# An antibody Fv against Escherichia coli Ybl169

The surface of Ybl169 that this antibody covers is a patch of short strands and connecting loops. An exposed phenylalanine and a proline offer nonpolar surface, several backbone groups are free to form hydrogen bonds, and an aspartate and a lysine supply charge. Every effect on binding described here is a computational judgment, drawn from how a structure prediction model rates the interface, and the structures are likewise computed rather than measured.

Target sequence: MAVSTADNLGTAFVDNYGTLTLNSTSAWQLTNNISGYGNVRKTGAGALNISDNAKWTGMTDIIQGTVILGNADSPVMLGSNQVIVEEQGKLSGFGGVAGNLSIVV

Starting heavy and light chains: VH: QVQLKESGPGLVAPSQSLSITCTVSGFSLTSYNVNWIRQPPGKGLEWLGMIFKKGTTLYNSALKSRLSITKDNSKSQVFLKMNSLQTDDTARYYCARMDSINGYIAWLDYWGQGTLVTVSA VL: DIQMTQTTSSLSASLGDRVTISCRASHDIDKYLNWYQQKPDGTLKLLIYYTDNLESGVPSRFSGSGSGTDYSLTISNLEQEDVATYFCQQSVIAESTFGGGTKLEIK

Modelled complex:
């Protein structure tokens, strides 16, 4: 599933057991609770803000644009078993990853 | 008036645990995050982890299995525990206060003087 | 991990000089870069946060600049009290990393 804005997911709870692509072509404050063992891919040049509602355990692949974890007051711990930050992707903010973090140059 | 002061054991045997207390004054631990940093003799600074004002912790991923940071807000104390010490854990250990703006721009505005911990048989 | 490199480990200069200390990140850190001064006795203090914001009480002869992966600290009109080791720190992600340090000496 590819999503270009927060409105594309509405307020739904999402259980992902496959691959979910979050295609943020503009800034997107993710408000949905996303869970499951499936993988998540971030595409699109816009920033994606992740809050405590990001509970998925599969791989997170940051292909393009910035994923912003939490903030200095409210950190976010990603449950992902692996986070990959690809050449055109960026990771910022306050948080951690339950699994491995790899940043590709 | 903002001050941080580390108190540690000085000398510790290999395989034992390290406990260091950071006592703060001039600010509340419910209002500021606190970081731990160490510096081996003659070497650079290594970030160990932090405890957030609300009590959540983050750790250096390479050291995560050996570290525990806790605090007691009422006593103005932050605690660092490190297990399974080896000689290369010999370092000066610092606590530092973190300040931030806009939730994302952050820096370490006040540091303790540091406490030397030597790991030797 | 984001690696921070200060290629100059030691720098010698004369009083009154203008010196520049470089810091390079392995990835674009979007100006989330701080500078710290460590005096010979081991005490640390913040000089500059977010690339170019001077901390209160720090002399105006200190300045910072940079963007992307390349950053620098400049000390104009060098004084004896500036004998110290200078560290950069990325703060783009919470698992922070420091440069290896640049030791400044007066010749």
């Amino acid at each position: 599933m590819a999503v270009s804005t927060a409105d594309n997911l509405g307020t739904a709870f999402v259980d992902n057991y496959g691959t979910l692509t979050l295609n943020s072509t503009s800034a997107w404050q993710l408000t949905n609770n996303i869970s499951g063992y499936g993988n998540v891919r971030k595409t699109g040049a816009g920033a994606l803000n992740i809050s405590d509602n990001a509970k998925w355990t599969g791989m997170t692949d940051i292909i393009q644009g910035t994923v912003i974890l939490g903030n200095a007051d409210s950190p976010v711990m990603l449950g992902s078993n692996q986070v990959i930050v690809e050449e055109q992707g960026k990771l910022s903010g306050f948080g951690g990853v339950a699994g491995n973090l790899s940043i590709v140059v | 008036q903002v001050q941080l002061k580390e108190s540690g054991p000085g000398l510790v045997a290999p395989s034992q645990s390290l406990s260091i207390t950071c006592t703060v004054s001039g600010f509340s631990l419910t209002s500021y995050n606190v970081n731990w940093i160490r510096q081996p003799p003659g070497k650079g600074l290594e970030w160990l982890g932090m405890i957030f004002k609300k009590g959540t912790t983050l750790y250096n991923s390479a050291l995560k299995s050996r570290l525990s940071i806790t605090k007691d807000n009422s006593k103005s104390q932050v605690f660092l525990k490190m297990n399974s010490l080896q000689t290369d854990d010999t370092a000066r250990y610092y606590c530092a206060r973190m300040d931030s703006i806009n939730g994302y721009i952050a820096w370490l505005d006040y540091w303790g003087q540091g406490t030397l911990v030597t790991v030797s048989a | 991990d984001i690696q921070m490199t200060q290629t100059t480990s030691s720098l010698s200069a004369s009083l009154g000089d203008r010196v520049t200390i470089s810091c390079r990140a392995s990835h674009d850190i979007d100006k989330y870069l701080n500078w710290y001064q460590q005096k010979p006795d081991g005490t640390l203090k913040l000089l500059i946060y977010y690339t170019d914001n001077l901390e209160s009480g720090v002399p105006s002869r200190f300045s910072g600049s940079g963007s992307g992966t390349d950053y620098s600290l400049t000390i104009s009109n060098l004084e004896q009290e500036d004998v110290a080791t200078y560290f950069c720190q990325q703060s783009v992600i919470a698992e922070s990393t420091f440069g290896g340090g640049t030791k400044l000496e007066i010749k």

Residues are numbered sequentially along each chain, not by an antibody scheme. In the starting model, the heavy chain covers the target loop from Asn71 to Pro75, the light chain lies along target Lys90 to Gly93, and both meet target Phe94. Each round mutates the running best and is compared with it.

## The heavy-chain loops around target Asn71 and Pro75

Round 1 makes heavy-chain Leu58His, which ranks far worse. The CDR-H2 leucine rests against target Gly95, whereas the histidine variant cannot be placed reliably on the target. Glycine has no side chain, so a neighbor lies almost on its backbone, and a rigid, polar ring plausibly fits there less well than leucine.

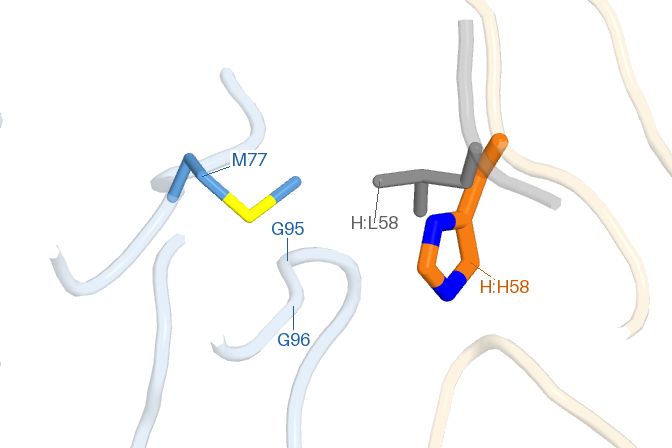
Heavy-chain Leu58His near target Met77, Gly95 and Gly96, with the old side chain gray, the new one orange and target residues blue. Only one of the repeated predictions is pictured each time, with dashes for its possible hydrogen bonds; the description keeps to bonds found in a majority of the models.

Round 2 combines heavy-chain Tyr104Asp with light-chain Asp28Ser and Val92Ile, and the predicted effect is strongly negative. Originally, heavy-chain Tyr104 lies against target Ile68 and Asn71, light-chain Asp28 forms a salt bridge with target Lys90, and light-chain Val92 touches target Ser92. The variant has no dependable bound structure. Losing either an aromatic ring or a charge pair could be costly, but the round cannot separate the mutations.

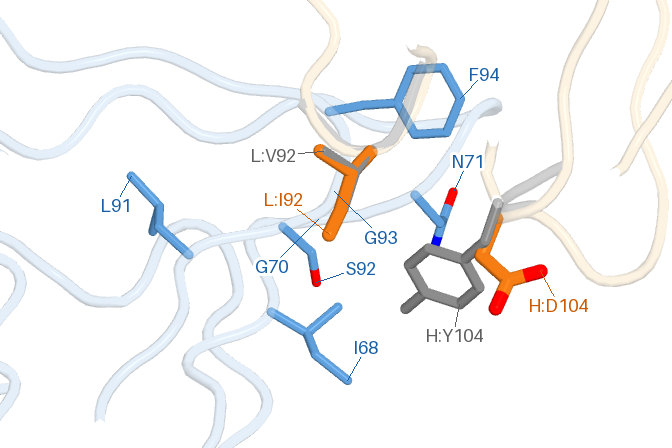
Light-chain Val92Ile and heavy-chain Tyr104Asp, with target Ile68, Asn71, Ser92 and Phe94.

In round 3, heavy-chain Tyr104Phe underperforms badly in silico. Phenylalanine retains the ring that meets target Ile68 and Asn71, yet the model loses confidence in the complex. Only the hydroxyl is missing, which suggests that it matters, although the starting contacts do not show why.

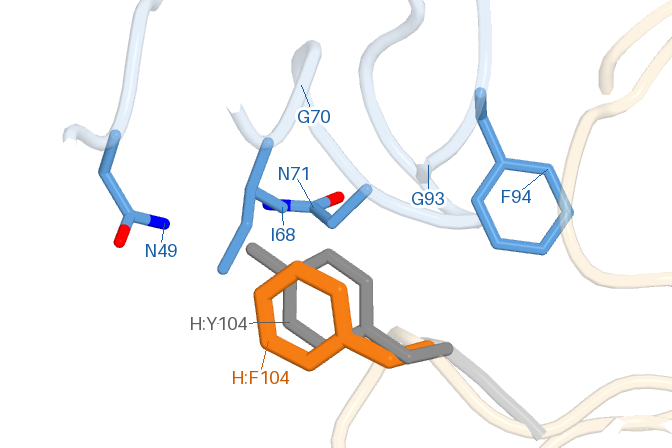
Heavy-chain Tyr104Phe beside target Asn49, Ile68 and Asn71.

Round 4 tries the opposite exchange elsewhere, heavy-chain Phe52Tyr, and it is strongly disfavored by the calculation. This CDR-H2 phenylalanine nestles among target Ala72, Pro75 and Phe94, and with tyrosine no trustworthy arrangement emerges. A close-fitting nonpolar site may have little room for an added hydroxyl. The starting design remains the running best.

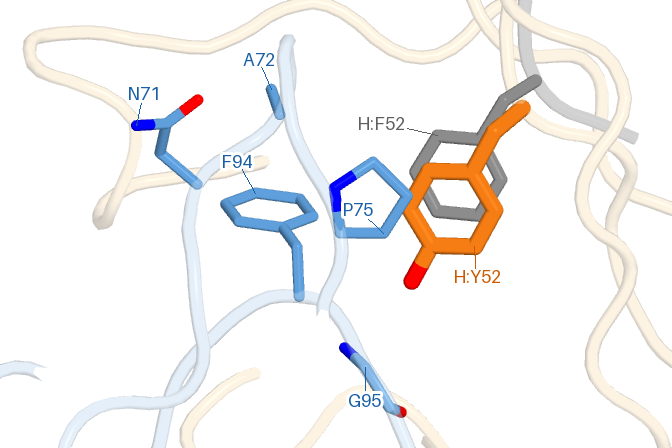
Heavy-chain Phe52Tyr among target Ala72, Pro75 and Phe94.

## CDR-H3, CDR-H2 and target Phe94

Round 5 introduces heavy-chain Asp99Lys, which ranks better and becomes the running best. Neither side chain makes a lasting contact with the target. Elsewhere, heavy-chain Phe52 now reaches target Asp73, and heavy-chain Leu58 reaches target Pro75. The charge reversal may alter how CDR-H3 sits and so how neighboring loops settle, but any such mechanism is an inference.

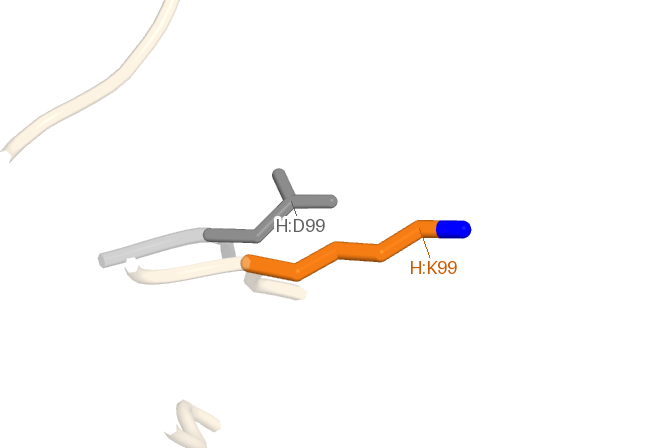
Heavy-chain Asp99Lys, with no target residue near enough to draw.

Heavy-chain Met98Trp, in round 6, is predicted to be severely damaging. The methionine leans on target Phe94, while the tryptophan variant yields no credible binding geometry. Methionine is slender and can bend around an aromatic ring, and the rigid indole is probably too large for the same space.

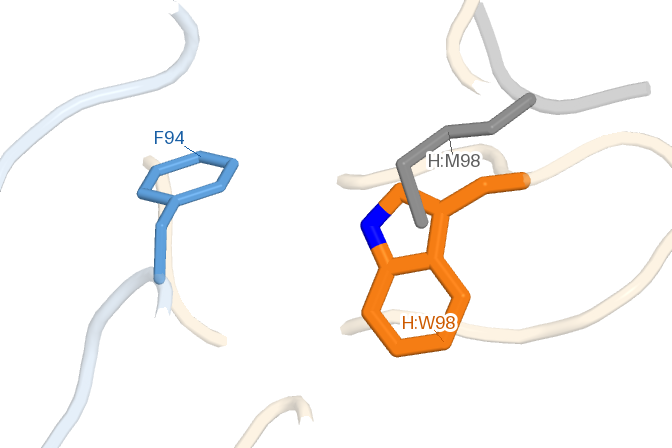
Heavy-chain Met98Trp next to target Phe94.

Round 7 repeats heavy-chain Phe52Tyr, now with heavy-chain Lys99 present, and it ranks worse. The tyrosine keeps target Pro75 and Phe94, adds Met77 and hydrogen-bonds to the Phe94 backbone, but gives up Ala72 and Asp73. Heavy-chain Thr56 shifts from target Pro75 to Met77, heavy-chain Leu58 loses target Pro75 and Gly95, and light-chain Ile2 picks up target Ile103. The new hydrogen bond apparently fails to repay the disturbed packing around CDR-H2.

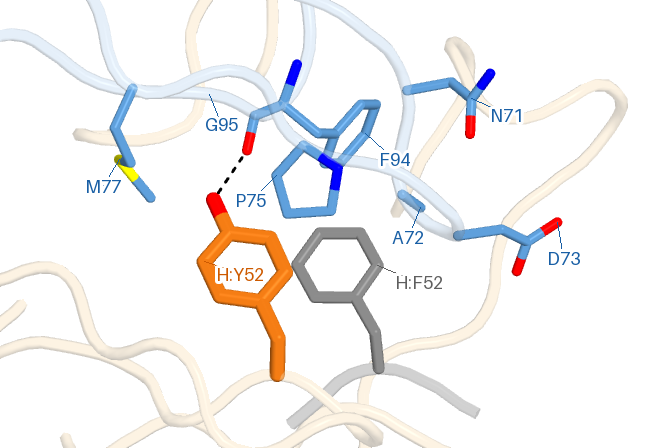
Heavy-chain Phe52Tyr with target Ala72, Asp73, Pro75, Met77 and Phe94.

## The target strand at Lys90 and the edges of the interface

Round 8 tests light-chain Val92Ile alone, and the predicted effect is positive, so it joins the running best. Both residues touch target Ser92 and form a backbone-to-backbone hydrogen bond with target Gly93. The unchanged contacts do not explain the gain, though a slightly longer aliphatic side chain may fill the space better. This mutation was also part of round 2, a reminder that a group's result says little about each member.

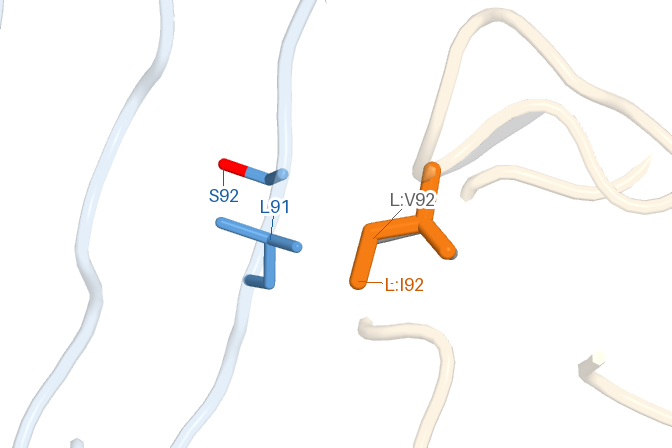
Light-chain Val92Ile beside target Leu91 and Ser92.

In round 9, heavy-chain Ser31Asp is predicted to be tolerated, ranking about the same, and is not carried forward. Neither residue engages the target steadily from this CDR-H1 position. The running best by now has a hydrogen bond from heavy-chain Tyr104 to target Asn49, which the variant loses at no evident cost. That bond alone may therefore not account for the preference for tyrosine.

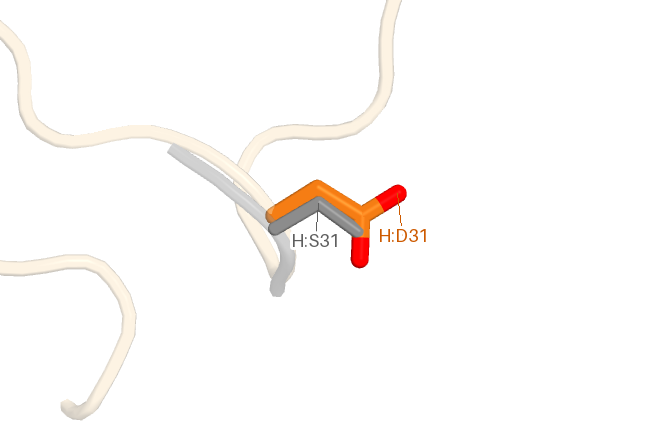
Heavy-chain Ser31Asp, with no target residue close enough to appear.

Round 10 makes light-chain Asp30Tyr, which ranks far worse. The aspartate forms a salt bridge with target Lys90, and the tyrosine variant has no reliably modelled position on the target. The mutation both removes a complementary charge and adds bulk, and either could be responsible.

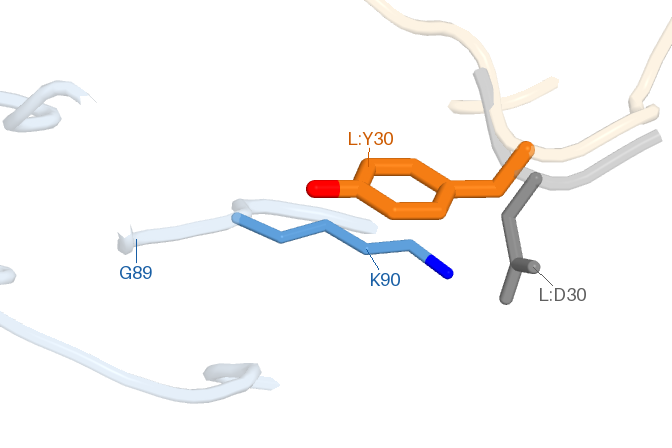
Light-chain Asp30Tyr near target Gly89 and Lys90.

Light-chain Ile92Tyr, the mutation of round 11, is heavily disfavored by the calculation. Tyrosine preserves the contact with target Ser92 and the backbone bond to target Gly93, and also reaches target Leu91. However, light-chain Asp30 loses its salt bridge with target Lys90, and light-chain Ile93 loses target Leu91. The ring seems to gain its contact by displacing its neighbors.

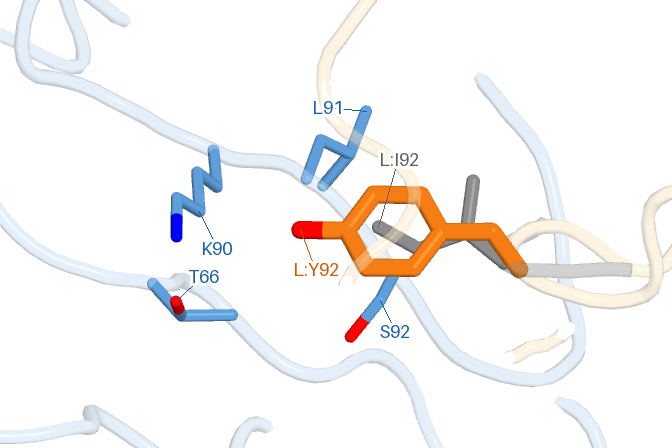
Light-chain Ile92Tyr with target Thr66, Lys90, Leu91 and Ser92.

Round 12 brings together heavy-chain Phe52Leu, heavy-chain Tyr104Phe and light-chain His27Gln, and the predicted effect is sharply negative. In the running best, heavy-chain Phe52 spans target Ala72, Asp73, Pro75 and Phe94, while heavy-chain Tyr104 meets target Asn49, Ile68 and Asn71. Light-chain His27 touches target Ile103 and Val105 and hydrogen-bonds to the Ile103 backbone. The variant's placement is too uncertain to interpret. Tyr104Phe was very costly alone in round 3 and could suffice here, leaving the other two mutations unjudged.

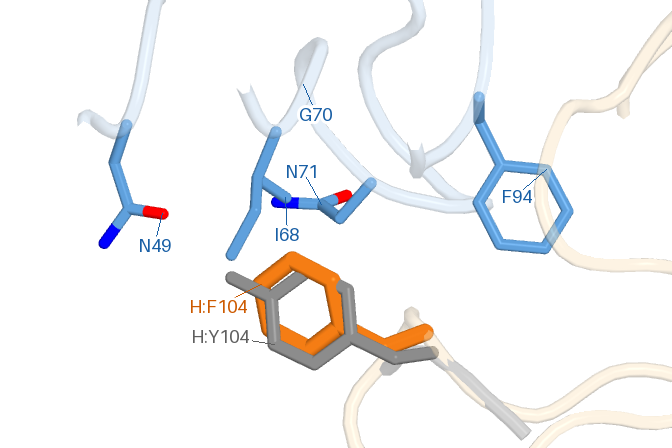
Heavy-chain Tyr104Phe with target Asn49, Ile68, Asn71 and Phe94.

In round 13, light-chain Ile92Lys underperforms by a wide margin in silico. Lysine keeps both the target Ser92 contact and the backbone bond to target Gly93, so the contacts offer no explanation. A positive charge close to target Lys90 is a plausible liability, as is giving up a compact nonpolar side chain.

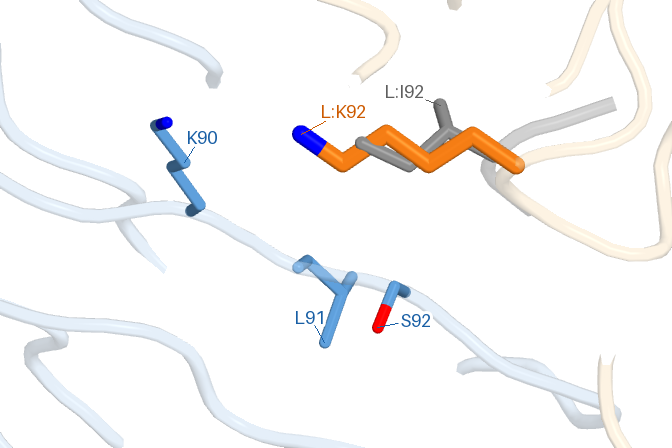
Light-chain Ile92Lys near target Lys90, Leu91 and Ser92.

## CDR-H2 and the light-chain loops

Round 14 makes heavy-chain Leu58Ile, and the predicted effect is neutral, so leucine stays. Isoleucine keeps target Gly95 and trades target Pro75 for Met77. Meanwhile, heavy-chain Lys54 gains a hydrogen bond to target Ser74, and heavy-chain Phe52 loses target Asp73. The exchanges seem to balance, suggesting that the site accepts either branching pattern in an aliphatic residue of this size.

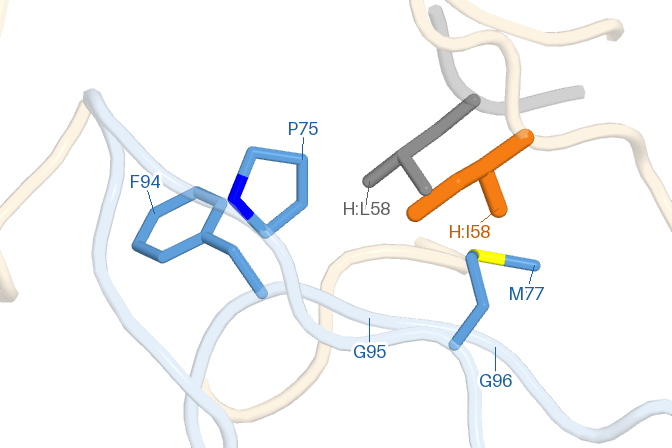
Heavy-chain Leu58Ile with target Pro75, Met77, Phe94 and Gly95.

Round 15 combines light-chain His27Val, Ile92Leu and Ile93Leu, and the variant outperforms the running best in silico, so all three are carried forward. Light-chain Val27 only grazes target Ile103, Val104 and Val105, giving up the histidine's packing and hydrogen bond. Light-chain Leu92 keeps target Ser92 and the Gly93 backbone bond while adding target Lys90, whose long carbon chain offers nonpolar surface. Light-chain Leu93 lies against target Leu91 and Ser92, as isoleucine did. A better fit along the strand is possible, but no single mutation can be credited.

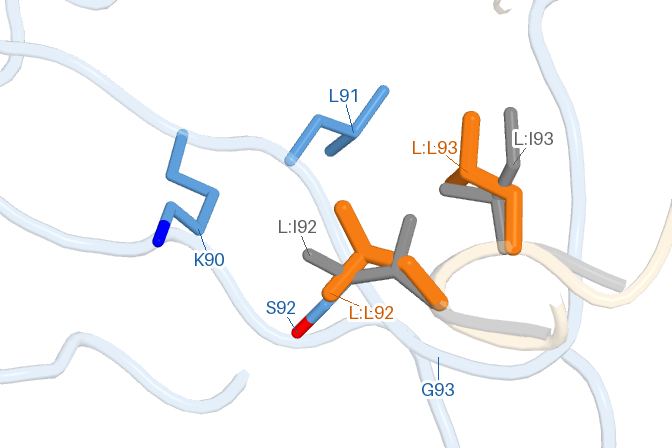
Light-chain Ile92Leu and Ile93Leu along target Lys90, Leu91, Ser92 and Gly93.

In round 16, heavy-chain Leu58Phe ranks worse. The ring retains target Pro75 and Gly95 and extends to Met77 and Phe94, while heavy-chain Phe52 loses target Asp73. That loss also accompanied the neutral isoleucine, so it is unlikely to be the whole cause. Together with the histidine result, this suggests that rings suit the position poorly even when they touch more of the target.

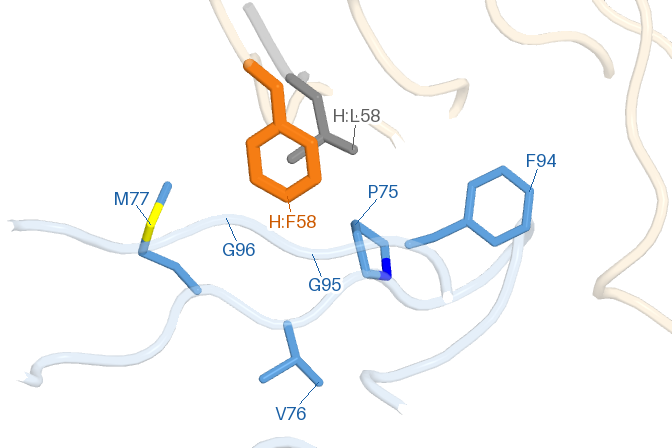
Heavy-chain Leu58Phe with target Pro75, Met77, Phe94 and Gly95.

Round 17 introduces heavy-chain Phe52Trp, predicted to be highly damaging. Tryptophan still meets target Pro75 and Phe94, but its packing against Ala72 and Asp73 gives way to a hydrogen bond with the Ala72 backbone. Heavy-chain Leu58 slides from target Pro75 to Met77. As with tyrosine, a larger side chain appears to gain a polar contact while unsettling the nonpolar fit around the proline.

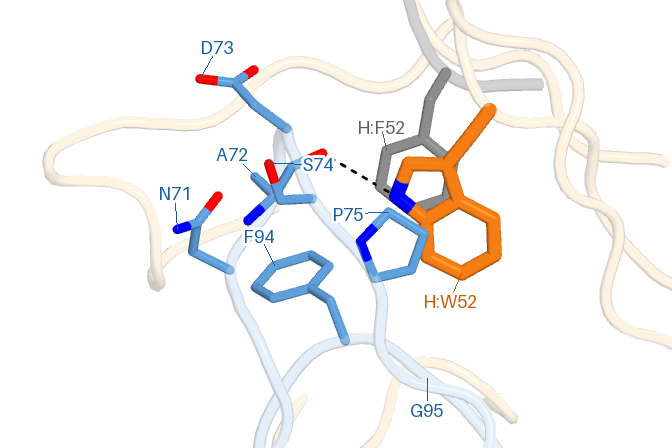
Heavy-chain Phe52Trp among target Ala72, Asp73, Pro75 and Phe94.

Light-chain Leu93Thr, in round 18, is disfavored by the calculation, and leucine is retained. Where leucine sits firmly against target Leu91 and Ser92, threonine only brushes them and target Gly93. It is probably too short and polar to cover the surface that either leucine or isoleucine reaches.

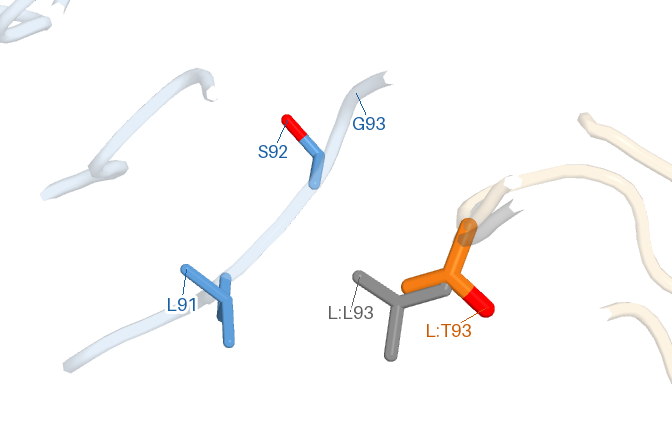
Light-chain Leu93Thr beside target Leu91, Ser92 and Gly93.

## The whole interface

The best design overall comes from round 15. It differs from the start by heavy-chain Asp99Lys and light-chain His27Val, Val92Leu and Ile93Leu. It ranks far better than the starting design, and its interface is predicted with confidence.

Final heavy and light chains: VH: QVQLKESGPGLVAPSQSLSITCTVSGFSLTSYNVNWIRQPPGKGLEWLGMIFKKGTTLYNSALKSRLSITKDNSKSQVFLKMNSLQTDDTARYYCARMKSINGYIAWLDYWGQGTLVTVSA VL: DIQMTQTTSSLSASLGDRVTISCRASVDIDKYLNWYQQKPDGTLKLLIYYTDNLESGVPSRFSGSGSGTDYSLTISNLEQEDVATYFCQQSLLAESTFGGGTKLEIK

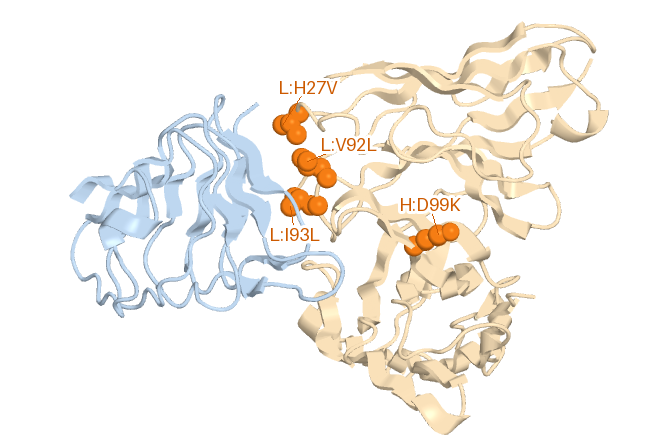
The whole final complex, with the target pale blue, the binder pale orange and side chains that differ from the start as orange spheres.

The predictions favor a close nonpolar fit around target Pro75 and Phe94, with phenylalanine at heavy-chain 52, leucine or isoleucine at 58, and methionine at 98. They favor tyrosine at heavy-chain 104, against target Ile68 and Asn71, and lysine over aspartate at heavy-chain 99, apparently for indirect reasons.

Along target Lys90 to Ser92, they favor medium-sized aliphatic residues at light-chain 92 and 93. Aspartates at light-chain 28 and 30 flank target Lys90, although only Asp28 keeps its salt bridge in the final model. Light-chain 27 appears not to need close contact.

Several polar contacts persist without being tested directly. Heavy-chain Lys53 pairs with target Asp73, heavy-chain Asn33 and Gly103 hydrogen-bond to the target Ala72 backbone, and the backbones of light-chain 92 and 94 bond to target Gly93.

The calculations disfavor larger rings at heavy-chain 52, rings at 58, tryptophan at 98 and loss of the hydroxyl at 104. On the light chain, they disfavor tyrosine at 30, tyrosine or lysine at 92, and threonine at 93. Across this surface, they generally favor side chains that fit without displacing their neighbors over bulkier ones that add a contact.